Side-chain requirements for a minibinder against a FliG C-terminal domain protein

A protein surface that mixes exposed hydrocarbon with charged and polar groups poses a double problem: a binder must cover the nonpolar side chains while compensating any polar group that it removes from water. The site examined here, on the flagellar motor switch protein FliG C-terminal domain-containing protein of the Bacillus cereus group, presented such a mixture across helices, strands and loops.

Target sequence: MKKRSGYKLNIYRATFYGSNGEAFKTLIKAKDLTSAKSEVEGALDKQGYFEVEGKGNRYFVVSKNNLVFVEYEVLLNEDALGFLDLMKLDKESLGNILNQISDLTLLAVALSDIKKSEQEIIFDALSLDKQEMLKKAMDELWTVSLSEIYMAQEMISNLAALNVKKRGA

Starting sequence of the 69-residue helical minibinder: MESSQERIFREHPNIKAAYEELRRRLPPEDLRILEDFARSATEAQEMMAIFYTMAKKLGSDKALSYLFQ

Co-folded model of the target and the binder:
């Protein structure tokens, strides 16, 4: 339980648009958008600038006086469902995520410590051809460690997190 | 014939850069996992998820920066 609710930081891209027409981009790791905004606005309010690391060990200083606005983009939202929470999705939404998995060995590893009833929810969301591939992968699976299981589960959760913005395609 | 991995790296130089950084830093057991899944991936999002997971495990801000360029 505790292990799966661990580190929870989202990744935001903040774009600083300057009055001279220049734009500077940086990544902000924060638990939510409010925290990301507070980090930027706090620095601007307290010291009048925000320092942005550029390529090649360069650092840029974005002055509050030259700033027009800041745009925030969610690049990765780890507030999206964890692996066990995927089973709370409707079948169609779950299928849209899981059917992107090319190597069903990944999913077979992730399901190794999951109850049969929950495995069936995952299984039933796959296309018929991927169901067969998953069954074969599970039947052929060697003994896996808990570390391997948790990593596979995290990879699938991160795939889900990347897809939360898209609304399908 | 171009593999899916070759196509994704050609279309997404940032993902390729992250892959190279991860390959340089990962211990052998994680490197094998990285390489196996990169070879099997057919879509960029799959690689993004896998490479992000590895970059986060390493604490590699450099790999993360490449991924989200």
């Amino acid at each position: 339980m505790k292990k799966r609710s661990g580190y929870k930081l989202n990744i935001y891209r903040a774009t600083f648009y300057g009055s001279n027409g220049e734009a500077f981009k940086t990544l902000i790791k924060a638990k939510d958008l409010t925290s990301a905004k507070s980090e930027v606005e706090g620095a601007l309010d307290k010291q009048g600038y925000f320092e942005v690391e550029g390529k090649g060990n360069r650092y840029f200083v974005v002055s509050k006086n030259n700033l027009v606005f800041v745009e925030y983009e969610v690049l990765l939202n780890e507030d999206a469902l964890g692996f066990l929470d995927l089973m709370k999705l409707d079948k169609e939404s779950l299928g849209n995520i899981l059917n992107q998995i090319s190597d069903l060995t990944l999913l077979a590893v992730a399901l190794s410590d999951i109850k049969k009833s929950e495995q069936e929810i995952i299984f039933d969301a796959l296309s018929l051809d991927k169901q067969e591939m998953l069954k074969k992968a599970m039947d052929e699976l060697w003994t896996v460690s808990l570390s391997e299981i948790y990593m596979a589960q995290e990879m699938i959760s991160n795939l889900a997190a990347l897809n939360v913005k898209k609304r399908g395609a | 014939m171009e593999s899916s991995q070759e196509r994704i790296f050609r279309e997404h130089p940032n993902i390729k850069a992250a892959y190279e950084e991860l390959r340089r830093r990962l211990p052998p057991e994680d490197l094998r996992i990285l390489e196996d899944f990169a070879r099997s991936a057919t879509e960029a999002q799959e690689m993004m998820a896998i490479f992000y997971t590895m970059a986060k495990k390493l604490g590699s801000d450099k790999a993360l920066s490449y991924l989200f360029q």

All structures and effects on binding were computed rather than measured. Each variant was made from, and compared with, the baseline, meaning the best design up to that point.

Changing binder Tyr52 to Val, in helix 4, was predicted to boost binding. The tyrosine had rested against target Ile11, Leu76 and Asn158 and hydrogen-bonded to Glu78, whereas valine only grazed Leu76 and Asn158. Binder Leu64, however, now reached target Ile11, suggesting that the smaller residue let helix 5 settle against the strand. This variant became the baseline.

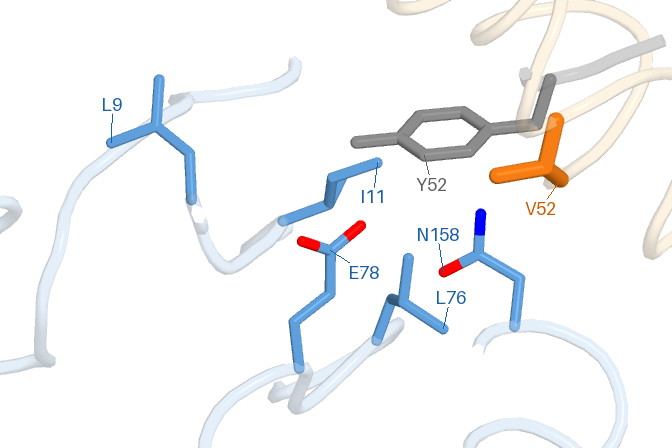
Tyr52 to Val near target Ile11, Leu76, Glu78 and Asn158, with the old side chain gray, the new one orange and target residues blue. Only one of the repeated predictions is pictured each time, with dashes for its possible hydrogen bonds; the discussion ignores those that don't recur across predictions.

Ser40 to Gly with Ala41 to Ser gave a large predicted loss. Ser40, in helix 3, had contacted target Asp103, and Ala41, in the following loop, had brushed target Ser102. The variant could not be placed reliably, and these modest contacts did not explain the result.

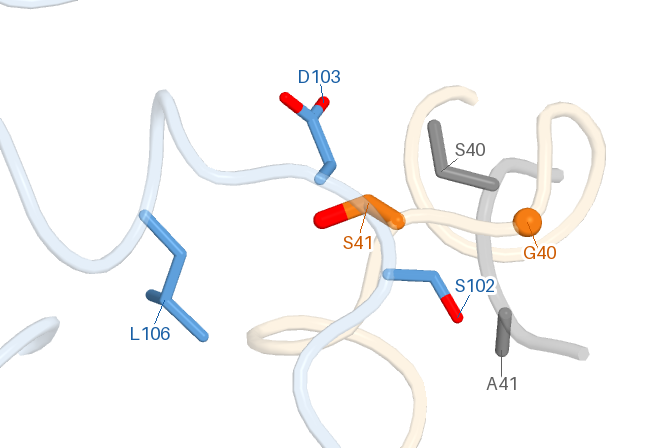
Ser40 to Gly and Ala41 to Ser, overlaid on the baseline pose near target Ser102 and Asp103.

Ile50 to Glu with Leu64 to Val was predicted to destabilize the complex severely. Ile50 had lain against target Met155 and Leu64 against target Ile11. No dependable structure emerged; a charge beside methionine, a shorter reach toward the strand, or both may have been responsible.

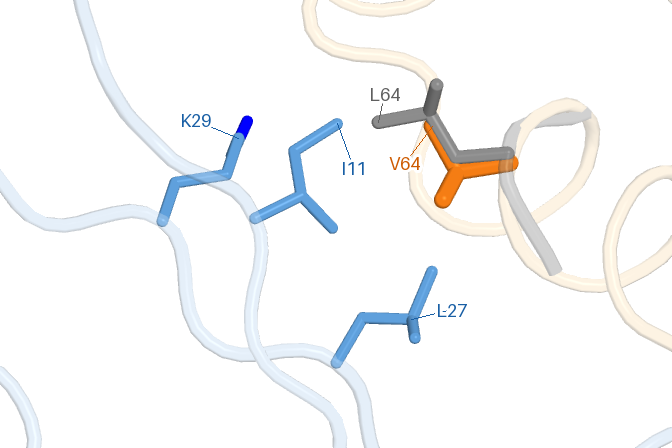
Leu64 to Val, overlaid on the baseline pose near target Ile11, Leu27 and Lys29.

For Ala41 to Thr, the predicted effect was positive. Like alanine, threonine made only glancing contact with target Ser102, so the local contacts offered no explanation, although binder Lys56 gained a hydrogen bond to target Asn158. Thr41 was carried forward with Val52.

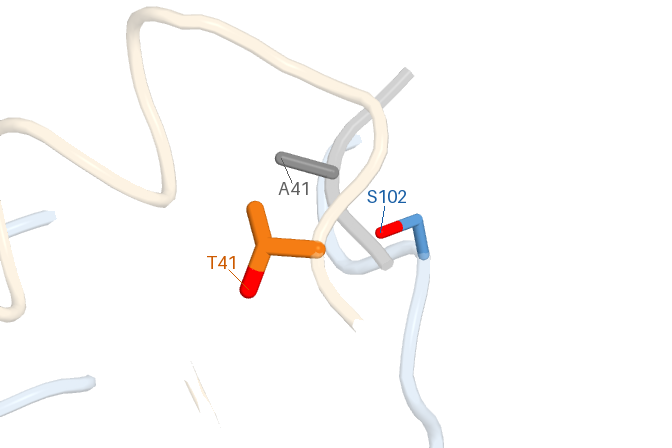
Ala41 to Thr beside target Ser102.

Ile50 to Val with Leu64 to Val was predicted to diminish binding greatly, leaving the binder's position uncertain. Both side chains stayed nonpolar but became smaller, which suggested that reach mattered at target Met155, Ile11 or both. Neither change was tested alone.

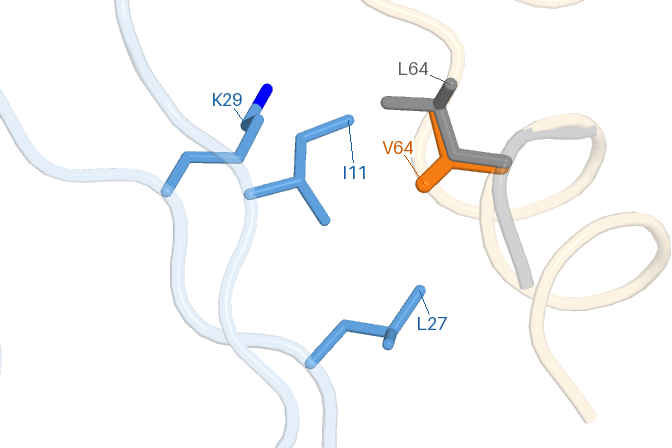
Leu64 to Val, superposed on the baseline beside target Ile11, Leu27 and Lys29.

Thr53 to Asp produced a large predicted loss. From helix 4, threonine had contacted target Glu154 and Met155 and hydrogen-bonded to Asn158. The new contacts could not be established, but aspartate would plausibly be repelled by the neighboring glutamate.

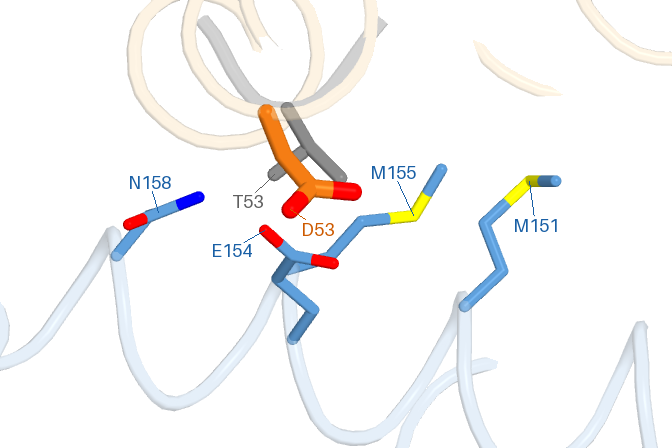
Thr53 to Asp, overlaid on the baseline pose near target Glu154, Met155 and Asn158.

For Glu43 to Lys with Ala49 to Arg, the predicted effect was strongly negative, and the binding mode was unresolved. Loop residue Glu43 had only skimmed target Gln100 and Ser102, while Ala49 had sat against target Asn158 and Leu159. Crowding by arginine seemed likely, though this pair could not separate the two effects.

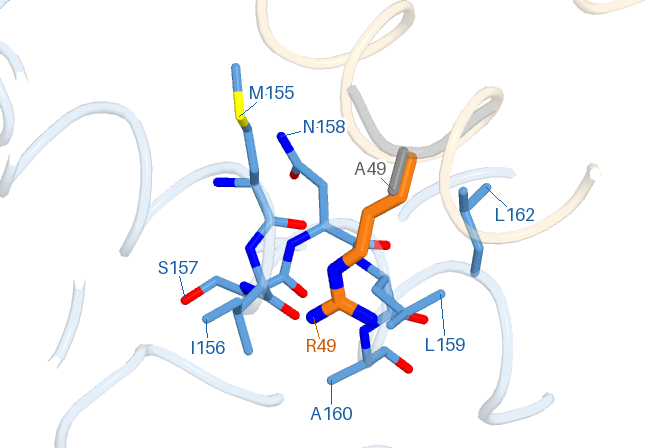
Ala49 to Arg, superposed on the baseline near target Met155, Asn158 and Leu159.

Glu43 to Asp with Lys57 to Phe was predicted to destabilize the complex greatly. Beyond the light contacts of Glu43, the baseline had placed Lys57 against target Met151. A rigid ring may have fitted there less well than flexible lysine, but without a trustworthy structure or separate changes, the cause remained open.

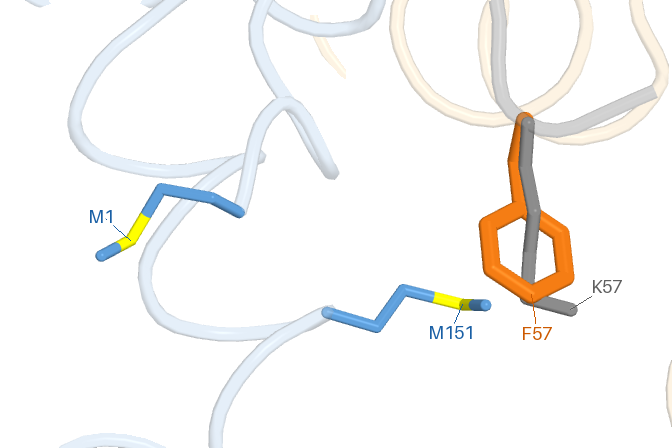
Lys57 to Phe near target Met1 and Met151.

Ala49 to Arg alone brought a large predicted loss, again with no well-defined complex. Arginine was therefore sufficient without the change at binder position 43. Helix 4 probably approached target Asn158 and Leu159 too closely to accommodate a long, charged side chain.

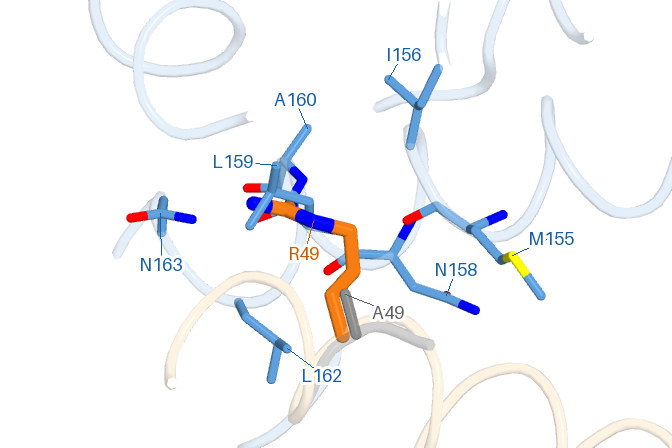
Ala49 to Arg, overlaid on the baseline pose near target Asn158, Leu159 and Leu162.

Glu46 to Lys was predicted to diminish binding sharply. This helix 4 glutamate had lain against target Ile101 and hydrogen-bonded to both the backbone and side chain of Ser102. The variant's placement was uncertain, but an ammonium group cannot accept hydrogen bonds as a carboxylate does, so the hold on this loop was probably lost.

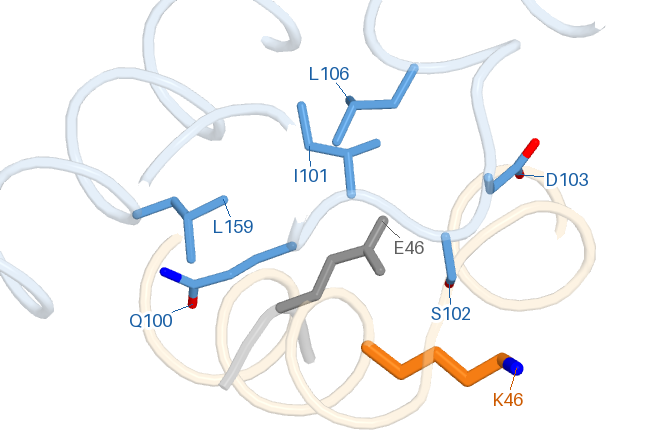
Glu46 to Lys, superposed on the baseline near target Ile101, Ser102 and Asp103.

Phe68 to Ser had a strongly negative predicted effect and yielded no reliable arrangement. The helix 5 ring had spanned target Ile11, Leu27, Leu75 and Leu162, while its backbone hydrogen-bonded to target Arg13. Serine could in principle keep that bond, pointing to lost nonpolar burial as the cause.

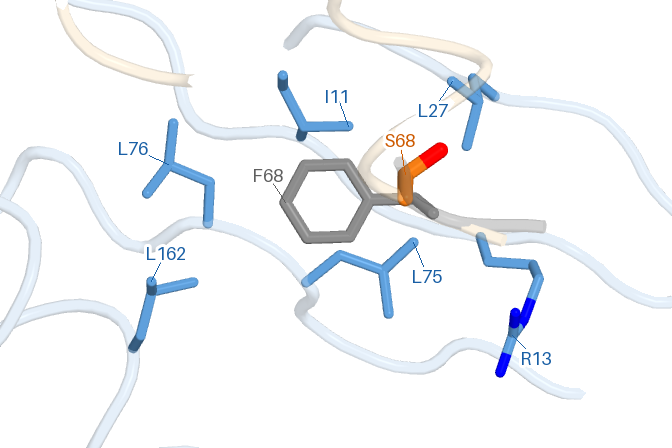
Phe68 to Ser among target Ile11, Arg13, Leu27, Leu75 and Leu162.

Gln45 to Glu, in helix 4, gave a predicted loss. Glutamine had loosely bordered target Gln100, Leu159, Leu162 and Asn163, whereas glutamate formed a salt bridge with target Lys166. That ion pair may not have repaid the cost of placing a charge near the leucines.

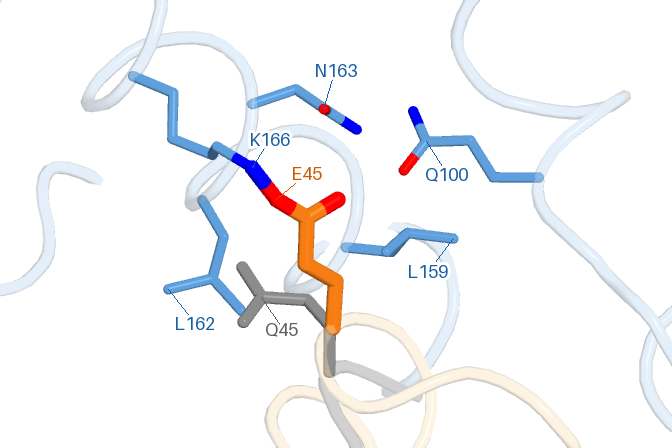
Gln45 to Glu near target Leu159, Leu162 and Lys166.

Gln45 to Glu with Lys62 to Tyr was also predicted to diminish binding. Here Glu45 lay against target Leu159 without the salt bridge. Binder position 62, in helix 5, made no consistent target contact with either side chain, and tyrosine did not rescue the variant.

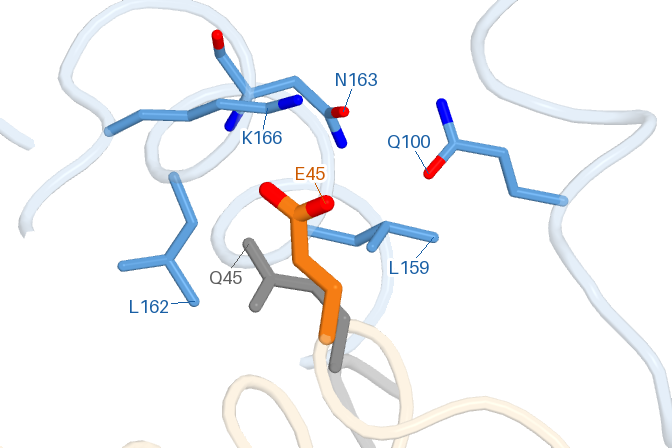
Gln45 to Glu beside target Gln100, Leu159 and Asn163.

Gln45 to Glu with Met48 to Arg was predicted to destabilize the complex severely. Glu45 only grazed target Leu159 and Leu162, arginine took over methionine's contact with Leu162, and binder Phe68 lost contact with target Leu27. The larger penalty than for Glu45 alone implicated arginine, perhaps because its charge suited the leucine surface poorly.

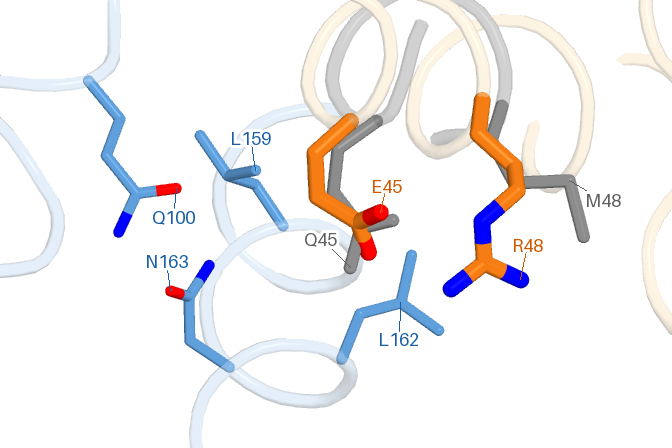
Gln45 to Glu and Met48 to Arg near target Leu159 and Leu162.

Met48 to Tyr with Ile50 to Tyr led to a large predicted loss. The original side chains had covered target Leu162 and Met155, respectively. No convincing complex was obtained, and either bulky ring may have disturbed the seating of helix 4.

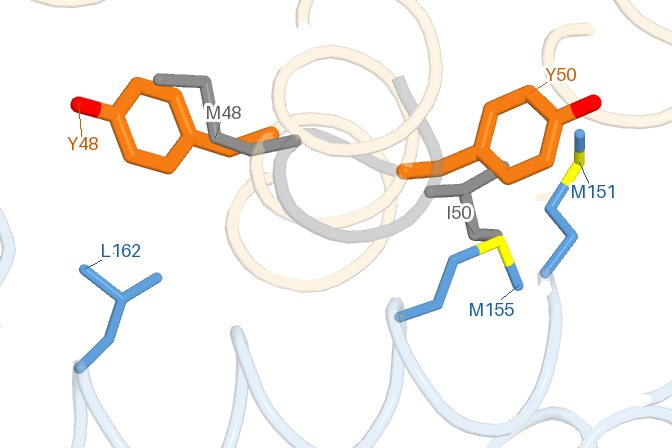
Met48 to Tyr and Ile50 to Tyr near target Met151, Met155 and Leu162.

For Lys57 to Val, the predicted effect was strongly negative, and the new geometry was undetermined. Lysine's long methylene chain may have matched target Met151 better than a short, branched residue that also favors helices less. A need for flexible reach would fit the Phe57 variant too.

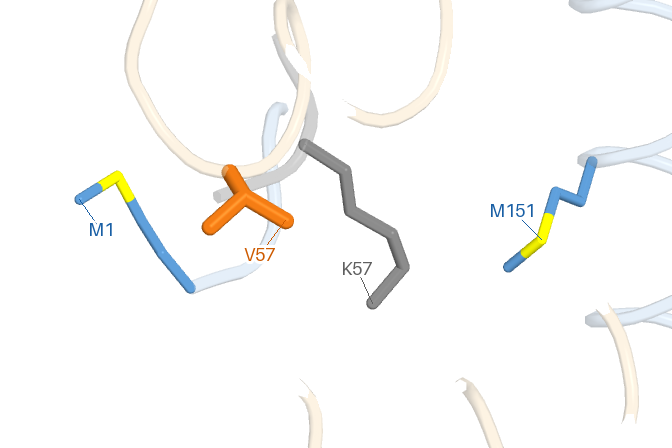
Lys57 to Val, overlaid on the baseline pose near target Met1 and Met151.

Asp36 to Arg with Ser40 to Gly, both in helix 3, was predicted to stabilize the complex. Asp36 had lacked a steady partner, whereas arginine formed a salt bridge with target Glu148. Glycine gave up the hydrogen bond that Ser40 made to target Asp103 in this baseline. Binder Ile33 gained contact with target Glu148 and binder Phe37 with target Val109 and Ala152, while binder Ala49 lost contact with target Asn158. Helix 3 appeared to fit more closely, but neither change could be credited alone, and Gly40 had fared very differently beside Ser41. Both changes were kept.

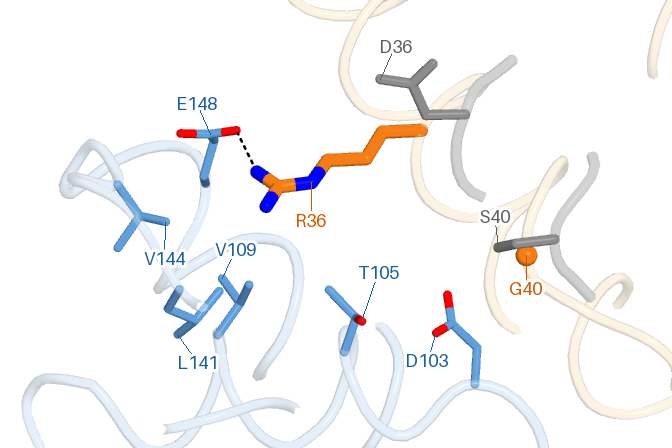
Asp36 to Arg and Ser40 to Gly near target Asp103, Val109 and Glu148.

This variant, carrying Arg36, Gly40, Thr41 and Val52, was the best overall, with a confidently modelled interface and a large predicted gain over the start.

Final sequence: MESSQERIFREHPNIKAAYEELRRRLPPEDLRILERFARGTTEAQEMMAIFVTMAKKLGSDKALSYLFQ

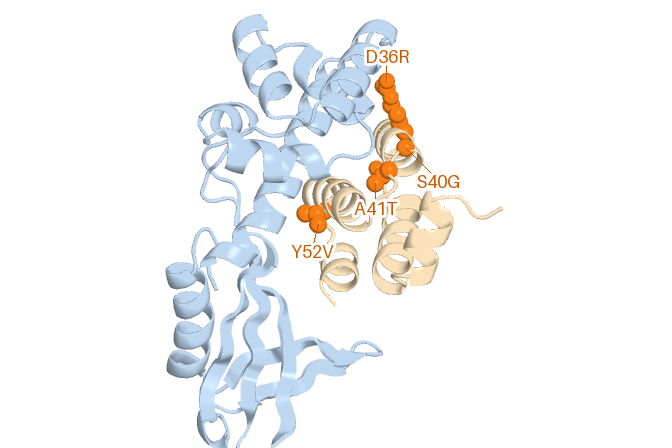
The final complex, with the target pale blue, the binder pale orange and side chains that differ from the start as orange spheres.

Taken together, the predictions favored a closely fitted nonpolar interface. Binder Phe37 covered target Leu106, Val109, Ala152 and Met155, while binder Leu64 and the aromatic Phe68 covered the strand surface around target Ile11. Between them, helix 4 did best with nonpolar Met48 and Ile50, small Ala49, compact Val52 and long, flexible Lys57.

The favored polar groups had specific partners: binder Glu46 with the target's Ser102 loop, neutral Thr53 with target Asn158, and Arg36, accompanied by Gly40, with target Glu148. Binder Arg32, Lys56 and Asp61 supplied further salt bridges but were not varied. The predictions argued against acids at binder positions 45 and 53, arginine at 49 and probably 48, lysine at 46, and short side chains at 57 or 68. Paired changes involving positions 50 or 64 were also disfavored.